How does a small protein grip a surface that is partly greasy and partly charged? The target here was a bacterial core-binding (CB) domain-containing protein, and its site mixed leucines, valines and a phenylalanine with several arginines. A binder had to cover the hydrocarbon without stranding those charges away from water. The binder was a nanobody, and each mutant was compared with the baseline, the best design up to that point. All the structures and binding effects described here were computed, and none was measured.

Target sequence: MRAFRSDVLGFDAWCRGRGEQTVPARPEAIAAFLKDRGEKGAAPTWLARRKASLAKLHRLCRLPDPTVDDLVKLTLAALRREKGVAQKQAQP

Starting nanobody: QVQLVESGGGLVQPRGSLRLSCAASGFIDIILIMSWYRQAPGKEREMVSTIFLLGGGTNYSDSVKGRFTISRDNAKNTVYLHMNSLKPEDTAVYYCNAKDFDGSPWGQGTQVTVSS

In silico complex, binder last:
Amino acid sequence: MRAFRSDVLGFDAWCRGRGEQTVPARPEAIAAFLKDRGEKGAAPTWLARRKASLAKLHRLCRLPDPTVDDLVKLTLAALRREKGVAQKQAQP
Amino acid sequence: QVQLVESGGGLVQPRGSLRLSCAASGFIDIILIMSWYRQAPGKEREMVSTIFLLGGGTNYSDSVKGRFTISRDNAKNTVYLHMNSLKPEDTAVYYCNAKDFDGSPWGQGTQVTVSS
């Protein structure tokens, strides 16, 4: 399956526009990426898959997993809460 | 199916310099990481330096910081290890390792000998 490769390359393109390293990724860069894509309409399941792919990338490279950092976890939780509220408002 | 060939090893005097090359060939997809490892007789293989090919970045073991520099030439699919201020303790077989989406191939190794 090419989804993992595609997810990594999408994050890489985002990082290059901001001078960030794709691997090893800083937790701050991952959090910013998820927030940026979430604000542009990405669904929580889409965001969770990208987080999972970035975790897999670091495992494949035998590096510590930056996605376990609280900054990443709290960013996803906030985006899920915002989309849940927005979803309820759109369907009164 | 990425194949790695190291070259540039040899005999060198203390405080001398040497440049190792690791050339990648075969069917090459995106390489994520290229690393240099070394193994002296009777010792475990140890990381020397790593270059992260997505977004950049380099890492060095404490024993080589300030003396060794890893660099790349994307046009030639080649990574270099520039070794300066060589010491007898740097004597080892030096191996190149790559990590891509499919595997983690190793080269055959190149001998570096620093005379005492």

Residues are numbered sequentially along each chain, not by an antibody scheme. In the starting model, the nanobody's CDR1 loop set Ile30, Leu32 and Ile33 against the target's helical Leu9, Leu57 and Cys61, while its Asp29 paired with target Arg5. In CDR2, Phe52 lay against target Pro24 and Leu63, and Leu54 met target Thr22. In CDR3, Phe101 covered target Phe4, Arg5 and Val8, and Lys99 rested on target Leu60, close to the like charge of Arg62.

The first mutant, Phe52Tyr + Ser104Asp, was expected to leave affinity about unchanged. The CDR2 tyrosine kept the phenylalanine's contacts and added target Val23. In CDR3, Asp104 formed a salt bridge with target Arg62 where serine had made no lasting contact, and the nanobody's Tyr37 hydrogen-bonded to the same arginine. These plausible additions did not explain the flat result, and the baseline stayed.

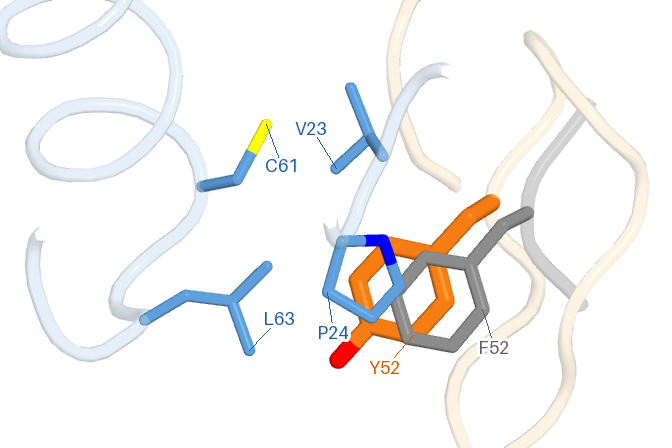
Phe52Tyr near target Val23, Pro24, Cys61 and Leu63, with the old side chain in gray, the new one in orange and target residues in blue. Only one of the repeated predictions is pictured each time, with dashes for its possible hydrogen bonds; the text follows the consensus of the predictions, so the two can differ.

Gly55Ser + Lys99Arg + Gly103Ser was expected to enhance affinity. Gly55 in CDR2 had only grazed target Glu20 and Gln21, whereas serine settled against Gln21 and hydrogen-bonded to the backbone of Val23. Arg99 kept the contact with target Leu60 and, though still positive, no longer sat close to Arg62. Ser103 made no lasting contact. The added hydrogen bond or the eased repulsion could have accounted for the gain, and all three substitutions entered the baseline.

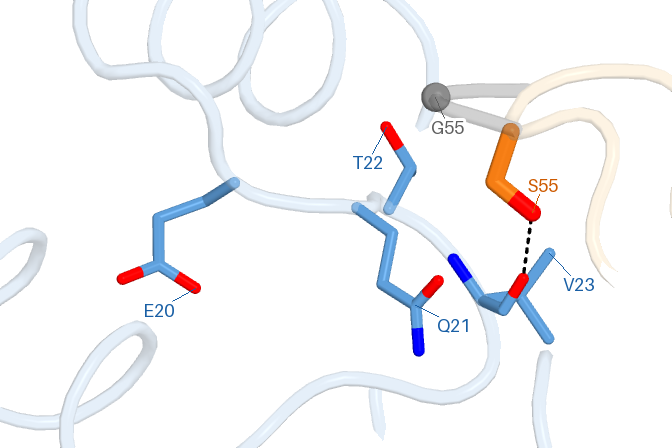
Gly55Ser beside target Glu20, Gln21, Thr22 and Val23.

The calculation strongly disfavored Asp29Ser + Leu54Phe and could not place this nanobody reliably on the target. Serine gave up the charge that had paired with target Arg5, and phenylalanine put a rigid ring where leucine had fitted against target Asp12 and Thr22. Either could have been responsible.

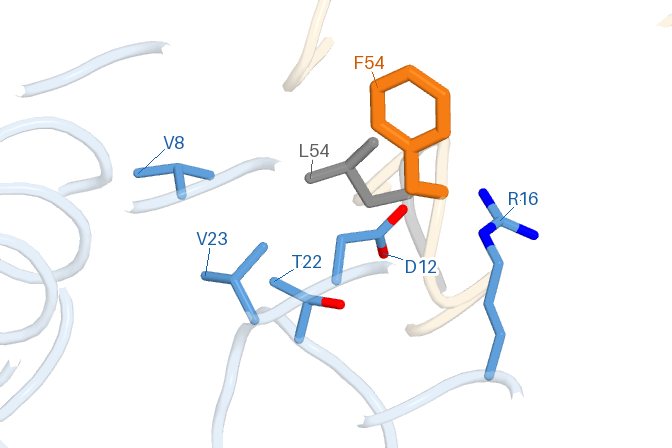
Leu54Phe, overlaid on the baseline's pose, with target Val8, Asp12, Arg16, Thr22 and Val23.

Ser55Asn + Asp102Gly was expected to hurt badly, and its binding mode was uncertain. The larger asparagine may have fitted poorly where serine met target Gln21 and the Val23 backbone. Asp102 had no steady partner in this baseline, but glycine there removed a negative charge and may have loosened CDR3.

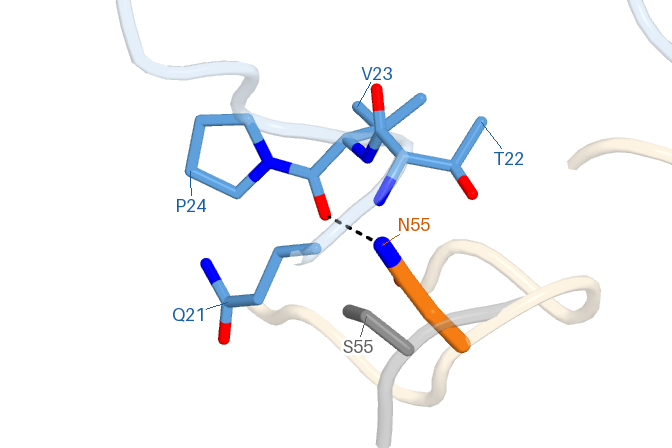
Ser55Asn next to target Gln21, Thr22, Val23 and Pro24.

Ile33Glu + Phe52Asn was also strongly disfavored, with no dependable model of the complex. Isoleucine had touched target Cys61, and phenylalanine had covered target Pro24 and Leu63. Polar replacements would have to shed water to sit on this largely nonpolar patch, probably for little return.

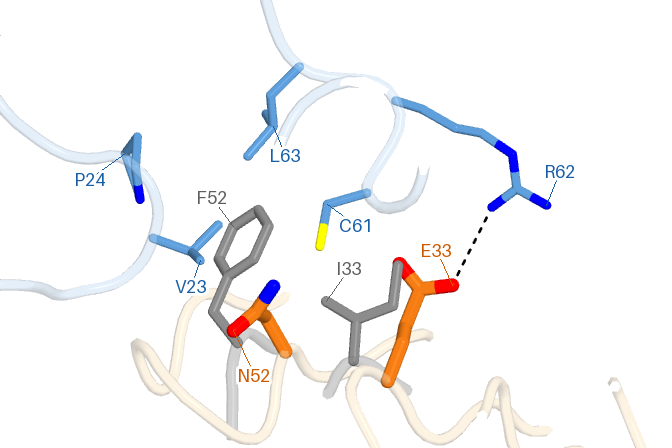
Phe52Asn and Ile33Glu with target Val23, Pro24, Cys61, Arg62 and Leu63.

For Arg99Gly + Phe101Ser, the calculation predicted a large drop in affinity and found no convincing placement. The pair stripped CDR3 of the long side chain lying on target Leu60 and the ring covering target Phe4, Arg5 and Val8. That likely left the loop little to hold the helices with.

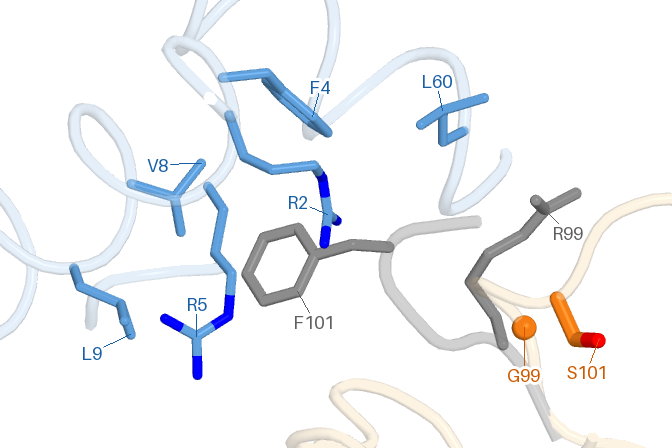
Phe101Ser and Arg99Gly, superimposed on the baseline's pose, near target Arg2, Phe4, Arg5, Val8, Leu9 and Leu60.

Gly57Val + Ser104Asp was expected to help. The nanobody's Gly57 had made no steady contact, but valine reached target Pro24, extending CDR2's nonpolar cover. Asp104 again bridged to target Arg62, and Phe52 picked up target Cys61. Since Ser104Asp had brought no net gain in the first mutant, valine was a tempting explanation, but the background and companion substitution both differed. The pair joined the baseline.

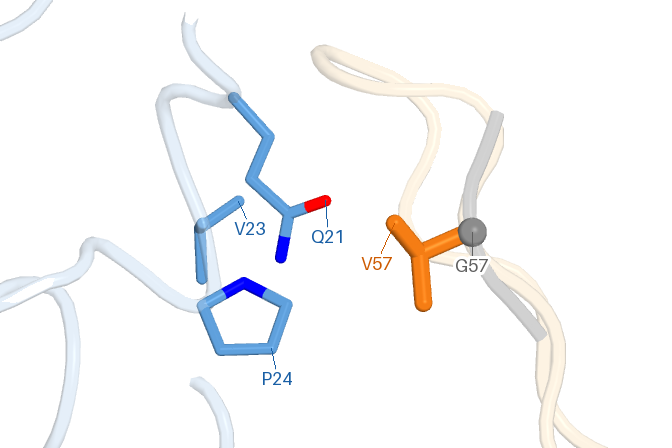
Gly57Val alongside target Gln21, Val23 and Pro24.

Phe52Asn + Leu54Pro + Asp102Asn was expected to hurt severely and yielded no trustworthy complex. It removed the ring that lay across target Val23, Pro24, Cys61 and Leu63. Leu54 had touched target Thr22 and hydrogen-bonded through its backbone to Arg16, an arrangement that proline could have distorted. Asp102 had no steady contact to lose.

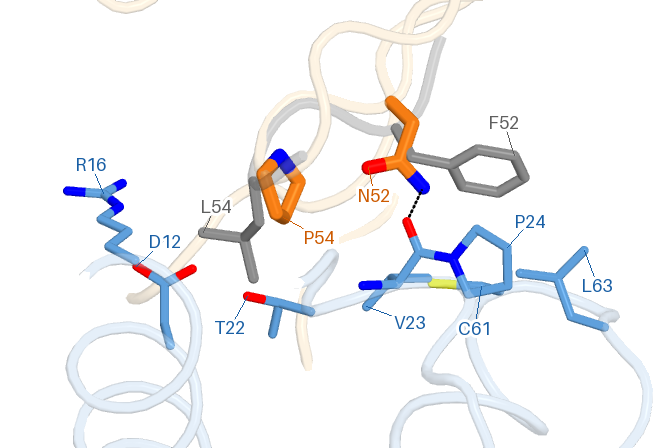
Phe52Asn and Leu54Pro among target Asp12, Arg16, Thr22, Val23, Pro24, Cys61 and Leu63.

Ile33Ala + Phe52Tyr was expected to enhance affinity greatly, and it became the baseline. Alanine only brushed target Cys61, which isoleucine had pressed against. Tyrosine kept target Val23, Pro24 and Leu63 but let go of Cys61. Elsewhere, the nanobody's Leu54 regained target Asp12, and its Asp29 lost some packing against Arg5 while keeping the salt bridge. The contacts did not readily explain so large a gain. Perhaps the smaller residue at 33 let the tyrosine and its loop settle better, though neither substitution was tried alone.

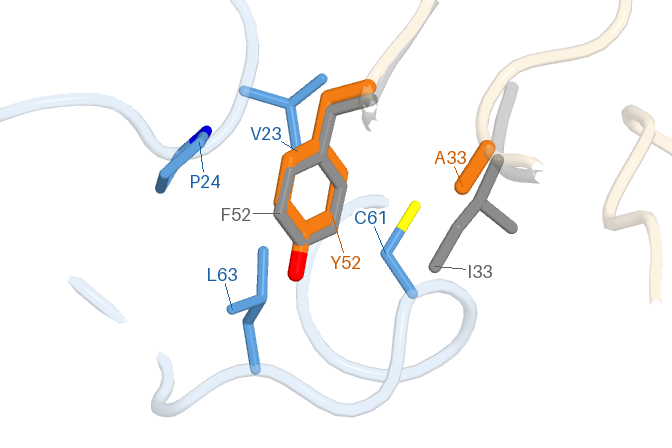
Phe52Tyr and Ile33Ala facing target Val23, Pro24, Cys61 and Leu63.

Leu32Phe + Asp102Lys was heavily disfavored by the calculation. The CDR1 phenylalanine added target Phe4 and Val8 to leucine's contact with Leu57. However, Asp102 had by now formed a salt bridge with target Arg2, and lysine lost it. The nanobody's Arg99 left target Leu60 and came close to Arg62, while its Asn97 lost a hydrogen bond to that arginine. Charge reversal, a bulkier ring or both may have unseated CDR3.

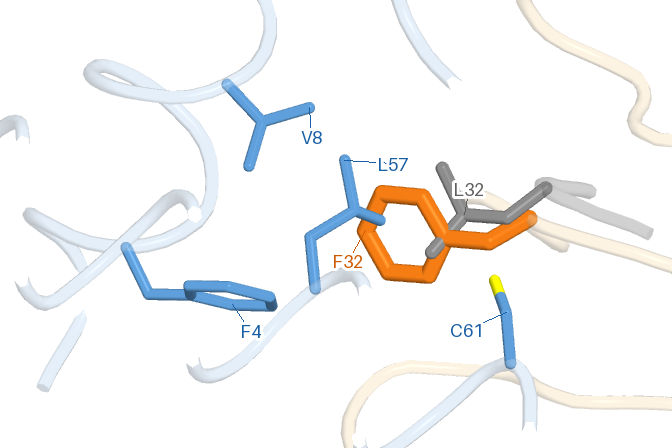
Leu32Phe with target Phe4, Val8, Leu57 and Cys61.

With Leu54Val + Arg99Tyr, affinity was expected to fall sharply. Valine kept target Asp12 and Thr22 and added Val8. Tyrosine moved to target Cys61 and Arg62, giving up both arginine's packing against Leu60 and its hydrogen bond to that residue's backbone. The nanobody's Ile30 and Asp102 also lost target Leu9 and Arg2, respectively. A ring seemed a poor stand-in for arginine's flexible stem and hydrogen-bonding tip, although valine may have shared the blame.

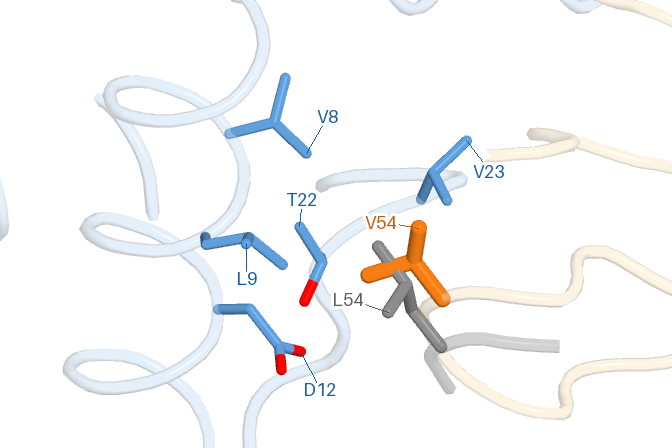
Leu54Val near target Val8, Leu9, Asp12, Thr22 and Val23.

Asp29Ala + Phe101Tyr + Asp102Asn was expected to hurt a great deal. Neutralizing the aspartates removed the salt bridges to target Arg2 and Arg5. Tyr101 kept target Phe4 but left Arg5, Val8 and Leu9 for Met1, Lys56 and Leu60, hydrogen-bonding to Lys56 and the Met1 backbone. The nanobody's Asn97 and Arg99 lost contacts too. The new hydrogen bonds apparently could not repay the lost charge pairs and displaced ring.

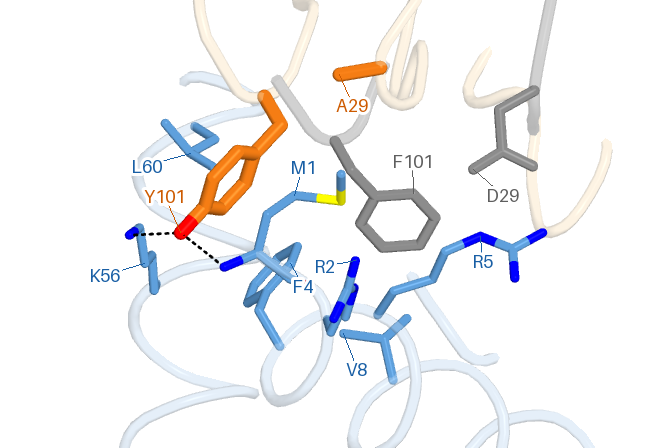
Phe101Tyr and Asp29Ala with target Met1, Arg2, Phe4, Arg5, Val8, Lys56 and Leu60.

The calculation came down hard against Tyr52Gly + Asp104Ser, leaving its orientation unresolved. Glycine had no side chain to cover target Val23, Pro24 and Leu63, and serine could not form the salt bridge to target Arg62. Earlier designs had docked with Ser104, so the missing ring was the likelier cause.

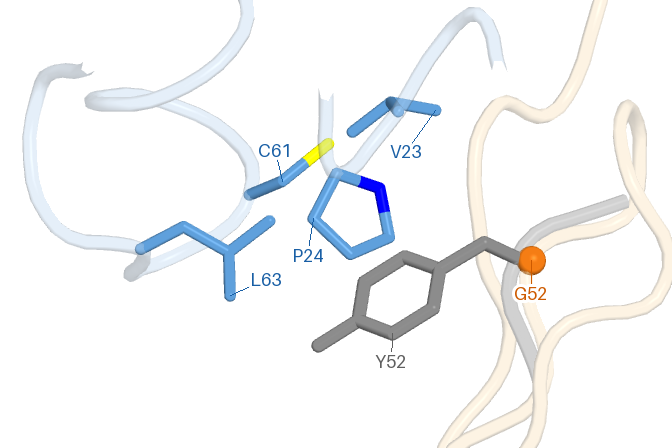
Tyr52Gly, laid onto the baseline's pose, with target Val23, Pro24, Cys61 and Leu63.

Tyr52Trp + Asp102Trp was expected to reduce affinity substantially. Trp52 kept the tyrosine's partners and added target Cys61, though the nearby Leu54 lost target Asp12. Trp102 merely skimmed target Arg5 in place of the salt bridge to Arg2. The lost charge pair, or crowding in CDR2, may have outweighed the extra aromatic surface.

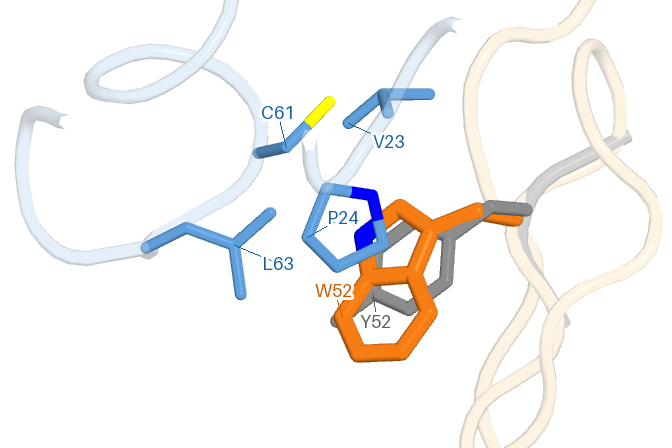
Tyr52Trp beside target Val23, Pro24, Cys61 and Leu63.

Ile30Leu + Leu32Asn was strongly disfavored, and no credible binding mode emerged. In CDR1, Ile30 had rested on target Leu9 and Leu32 on target Leu57. Offering a polar amide to a leucine looked the more disruptive change, although moving the branch point at position 30 could also have mattered.

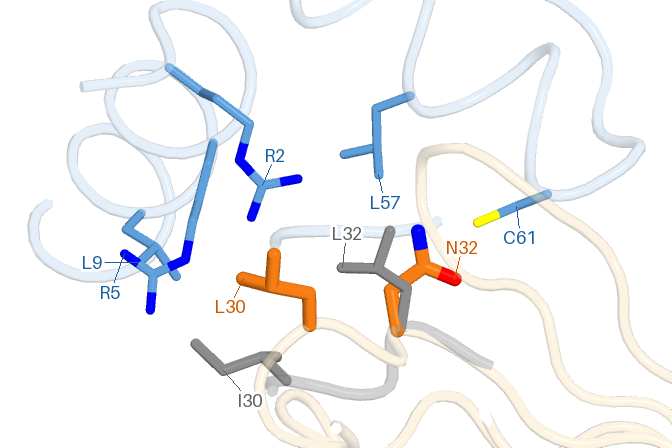
Ile30Leu and Leu32Asn, placed on the baseline's pose, near target Arg2, Arg5, Leu9, Leu57 and Cys61.

Leu32Ile + Leu54Ile + Arg99Gly was expected to cause a large loss of affinity. Both isoleucines kept the old contacts and found more: Ile32 reached target Leu60 and Cys61, while Ile54 reached target Val8 and hydrogen-bonded through its backbone to Arg16. Glycine, however, lost arginine's hydrogen bond and scarcely met target Leu60. The nanobody's Ile30, Ser55 and Phe101 slipped off target Leu9, Gln21 and Phe4, respectively, suggesting that the whole fit had shifted.

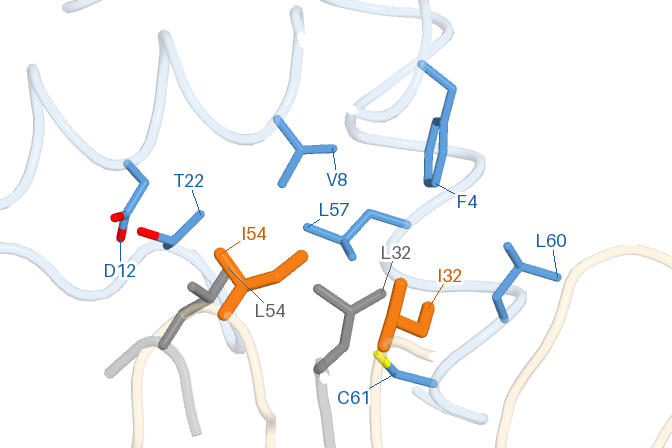
Leu54Ile and Leu32Ile among target Phe4, Val8, Asp12, Thr22, Leu57, Leu60 and Cys61.

Ser55Asn + Phe101Ile + Asp104Asn was expected to hurt considerably. Asn55 preserved the hydrogen bond to the target's Val23 backbone but lost Gln21. Ile101 touched target Met1 and Phe4, abandoning Arg5, Val8 and Leu9. Neutral Asn104 released target Arg62, and the nanobody's Asn97 and Asp102 lost their arginine partners as well. CDR3 thus seemed to lose both its nonpolar seat and its polar anchors.

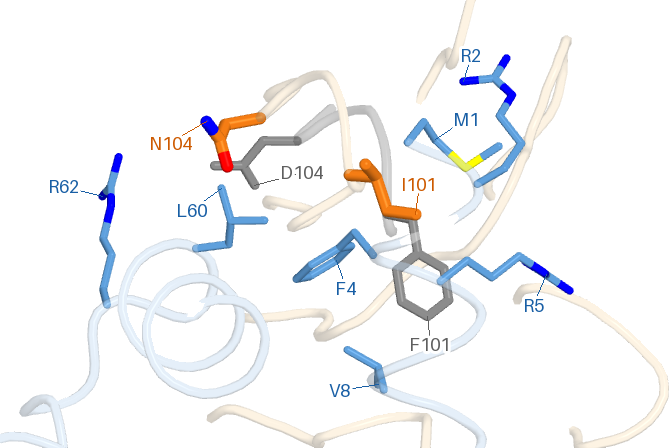
Phe101Ile and Asp104Asn with target Met1, Arg2, Phe4, Arg5, Val8, Leu60 and Arg62.

Ser55Leu + Asp102Ser was sharply disfavored and could not be docked with any certainty. Leucine put a bulky side chain with no hydrogen-bonding group where serine had met target Gln21 and the Val23 backbone. At 102, serine removed the charge paired with target Arg2. Both were plausible liabilities.

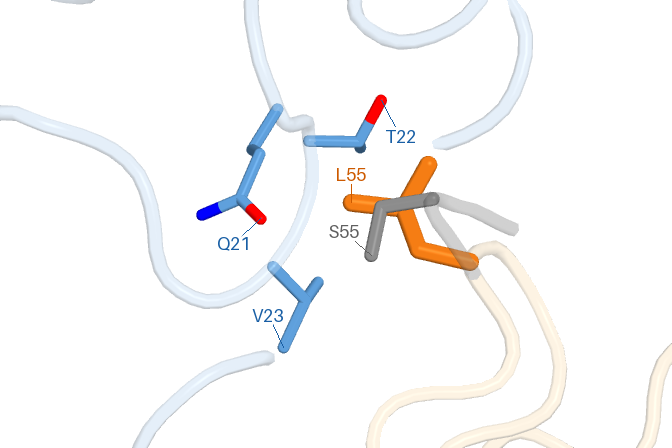
Ser55Leu next to target Gln21, Thr22 and Val23.

Asn97Arg + Phe101Met was expected to reduce affinity greatly. Asn97 had hydrogen-bonded to target Arg62, whereas arginine found no steady partner, perhaps because of their like charges. Methionine touched target Arg2 and Phe4 but not Arg5, Val8 or Leu9, so hydrophobicity alone did not seem to reproduce the ring's fit. The nanobody's Ile30, Leu54 and Arg99 also lost contacts.

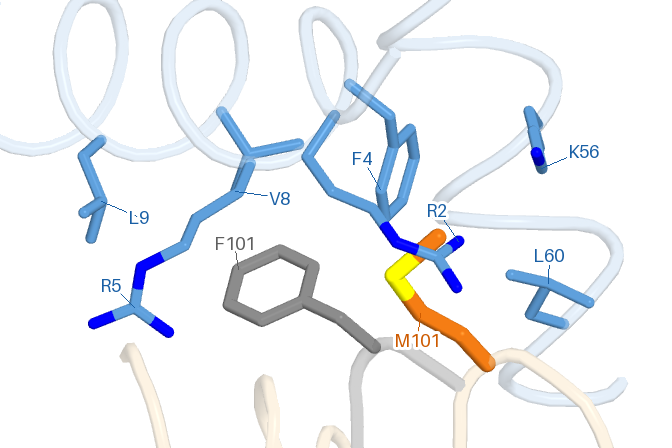
Phe101Met near target Arg2, Phe4, Arg5, Val8, Leu9, Lys56 and Leu60.

The best design was therefore the baseline established by Ile33Ala + Phe52Tyr. Relative to the start, it carried Ile33Ala + Phe52Tyr + Gly55Ser + Gly57Val + Lys99Arg + Gly103Ser + Ser104Asp. It was predicted to bind far better, and its interface was modelled with confidence.

Final nanobody: QVQLVESGGGLVQPRGSLRLSCAASGFIDIILAMSWYRQAPGKEREMVSTIYLLSGVTNYSDSVKGRFTISRDNAKNTVYLHMNSLKPEDTAVYYCNARDFDSDPWGQGTQVTVSS

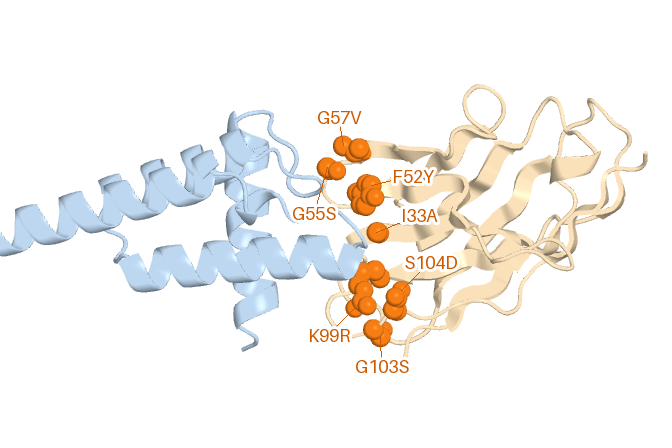
The whole final complex, with the target in pale blue, the nanobody in pale orange and side chains that differ from the start as orange spheres.

Because substitutions always came in groups, what this target wants has to be inferred from patterns. On its helices, the predictions favored closely fitted nonpolar side chains: the nanobody's Ile30 on target Leu9, Leu32 on target Leu57, and Phe101 across target Phe4, Arg5, Val8 and Leu9. Along the target's loops, they favored an aromatic ring at nanobody position 52, best as tyrosine with a small alanine at 33, covering Val23, Pro24 and Leu63. Nearby, they favored leucine at 54 against target Asp12 and Thr22, a small hydrogen-bonding serine at 55 for the Val23 backbone, and valine at 57 against Gln21 and Pro24.

For the target's arginines, the predictions favored acidic or neutral polar partners: the nanobody's Asp29 for Arg2 and Arg5, Asp102 for Arg2, and Asp104 and Asn97 for Arg62. The positive charge that fitted was the nanobody's Arg99, lying along target Leu60 and bonding to its backbone. The calculation disfavored mutants that removed those acids, put positive charge at 97 or 102, lost the ring at 52, or replaced Arg99 or Phe101. It also disfavored those that altered the leucines at 32 and 54 or enlarged Ser55, even when new contacts appeared.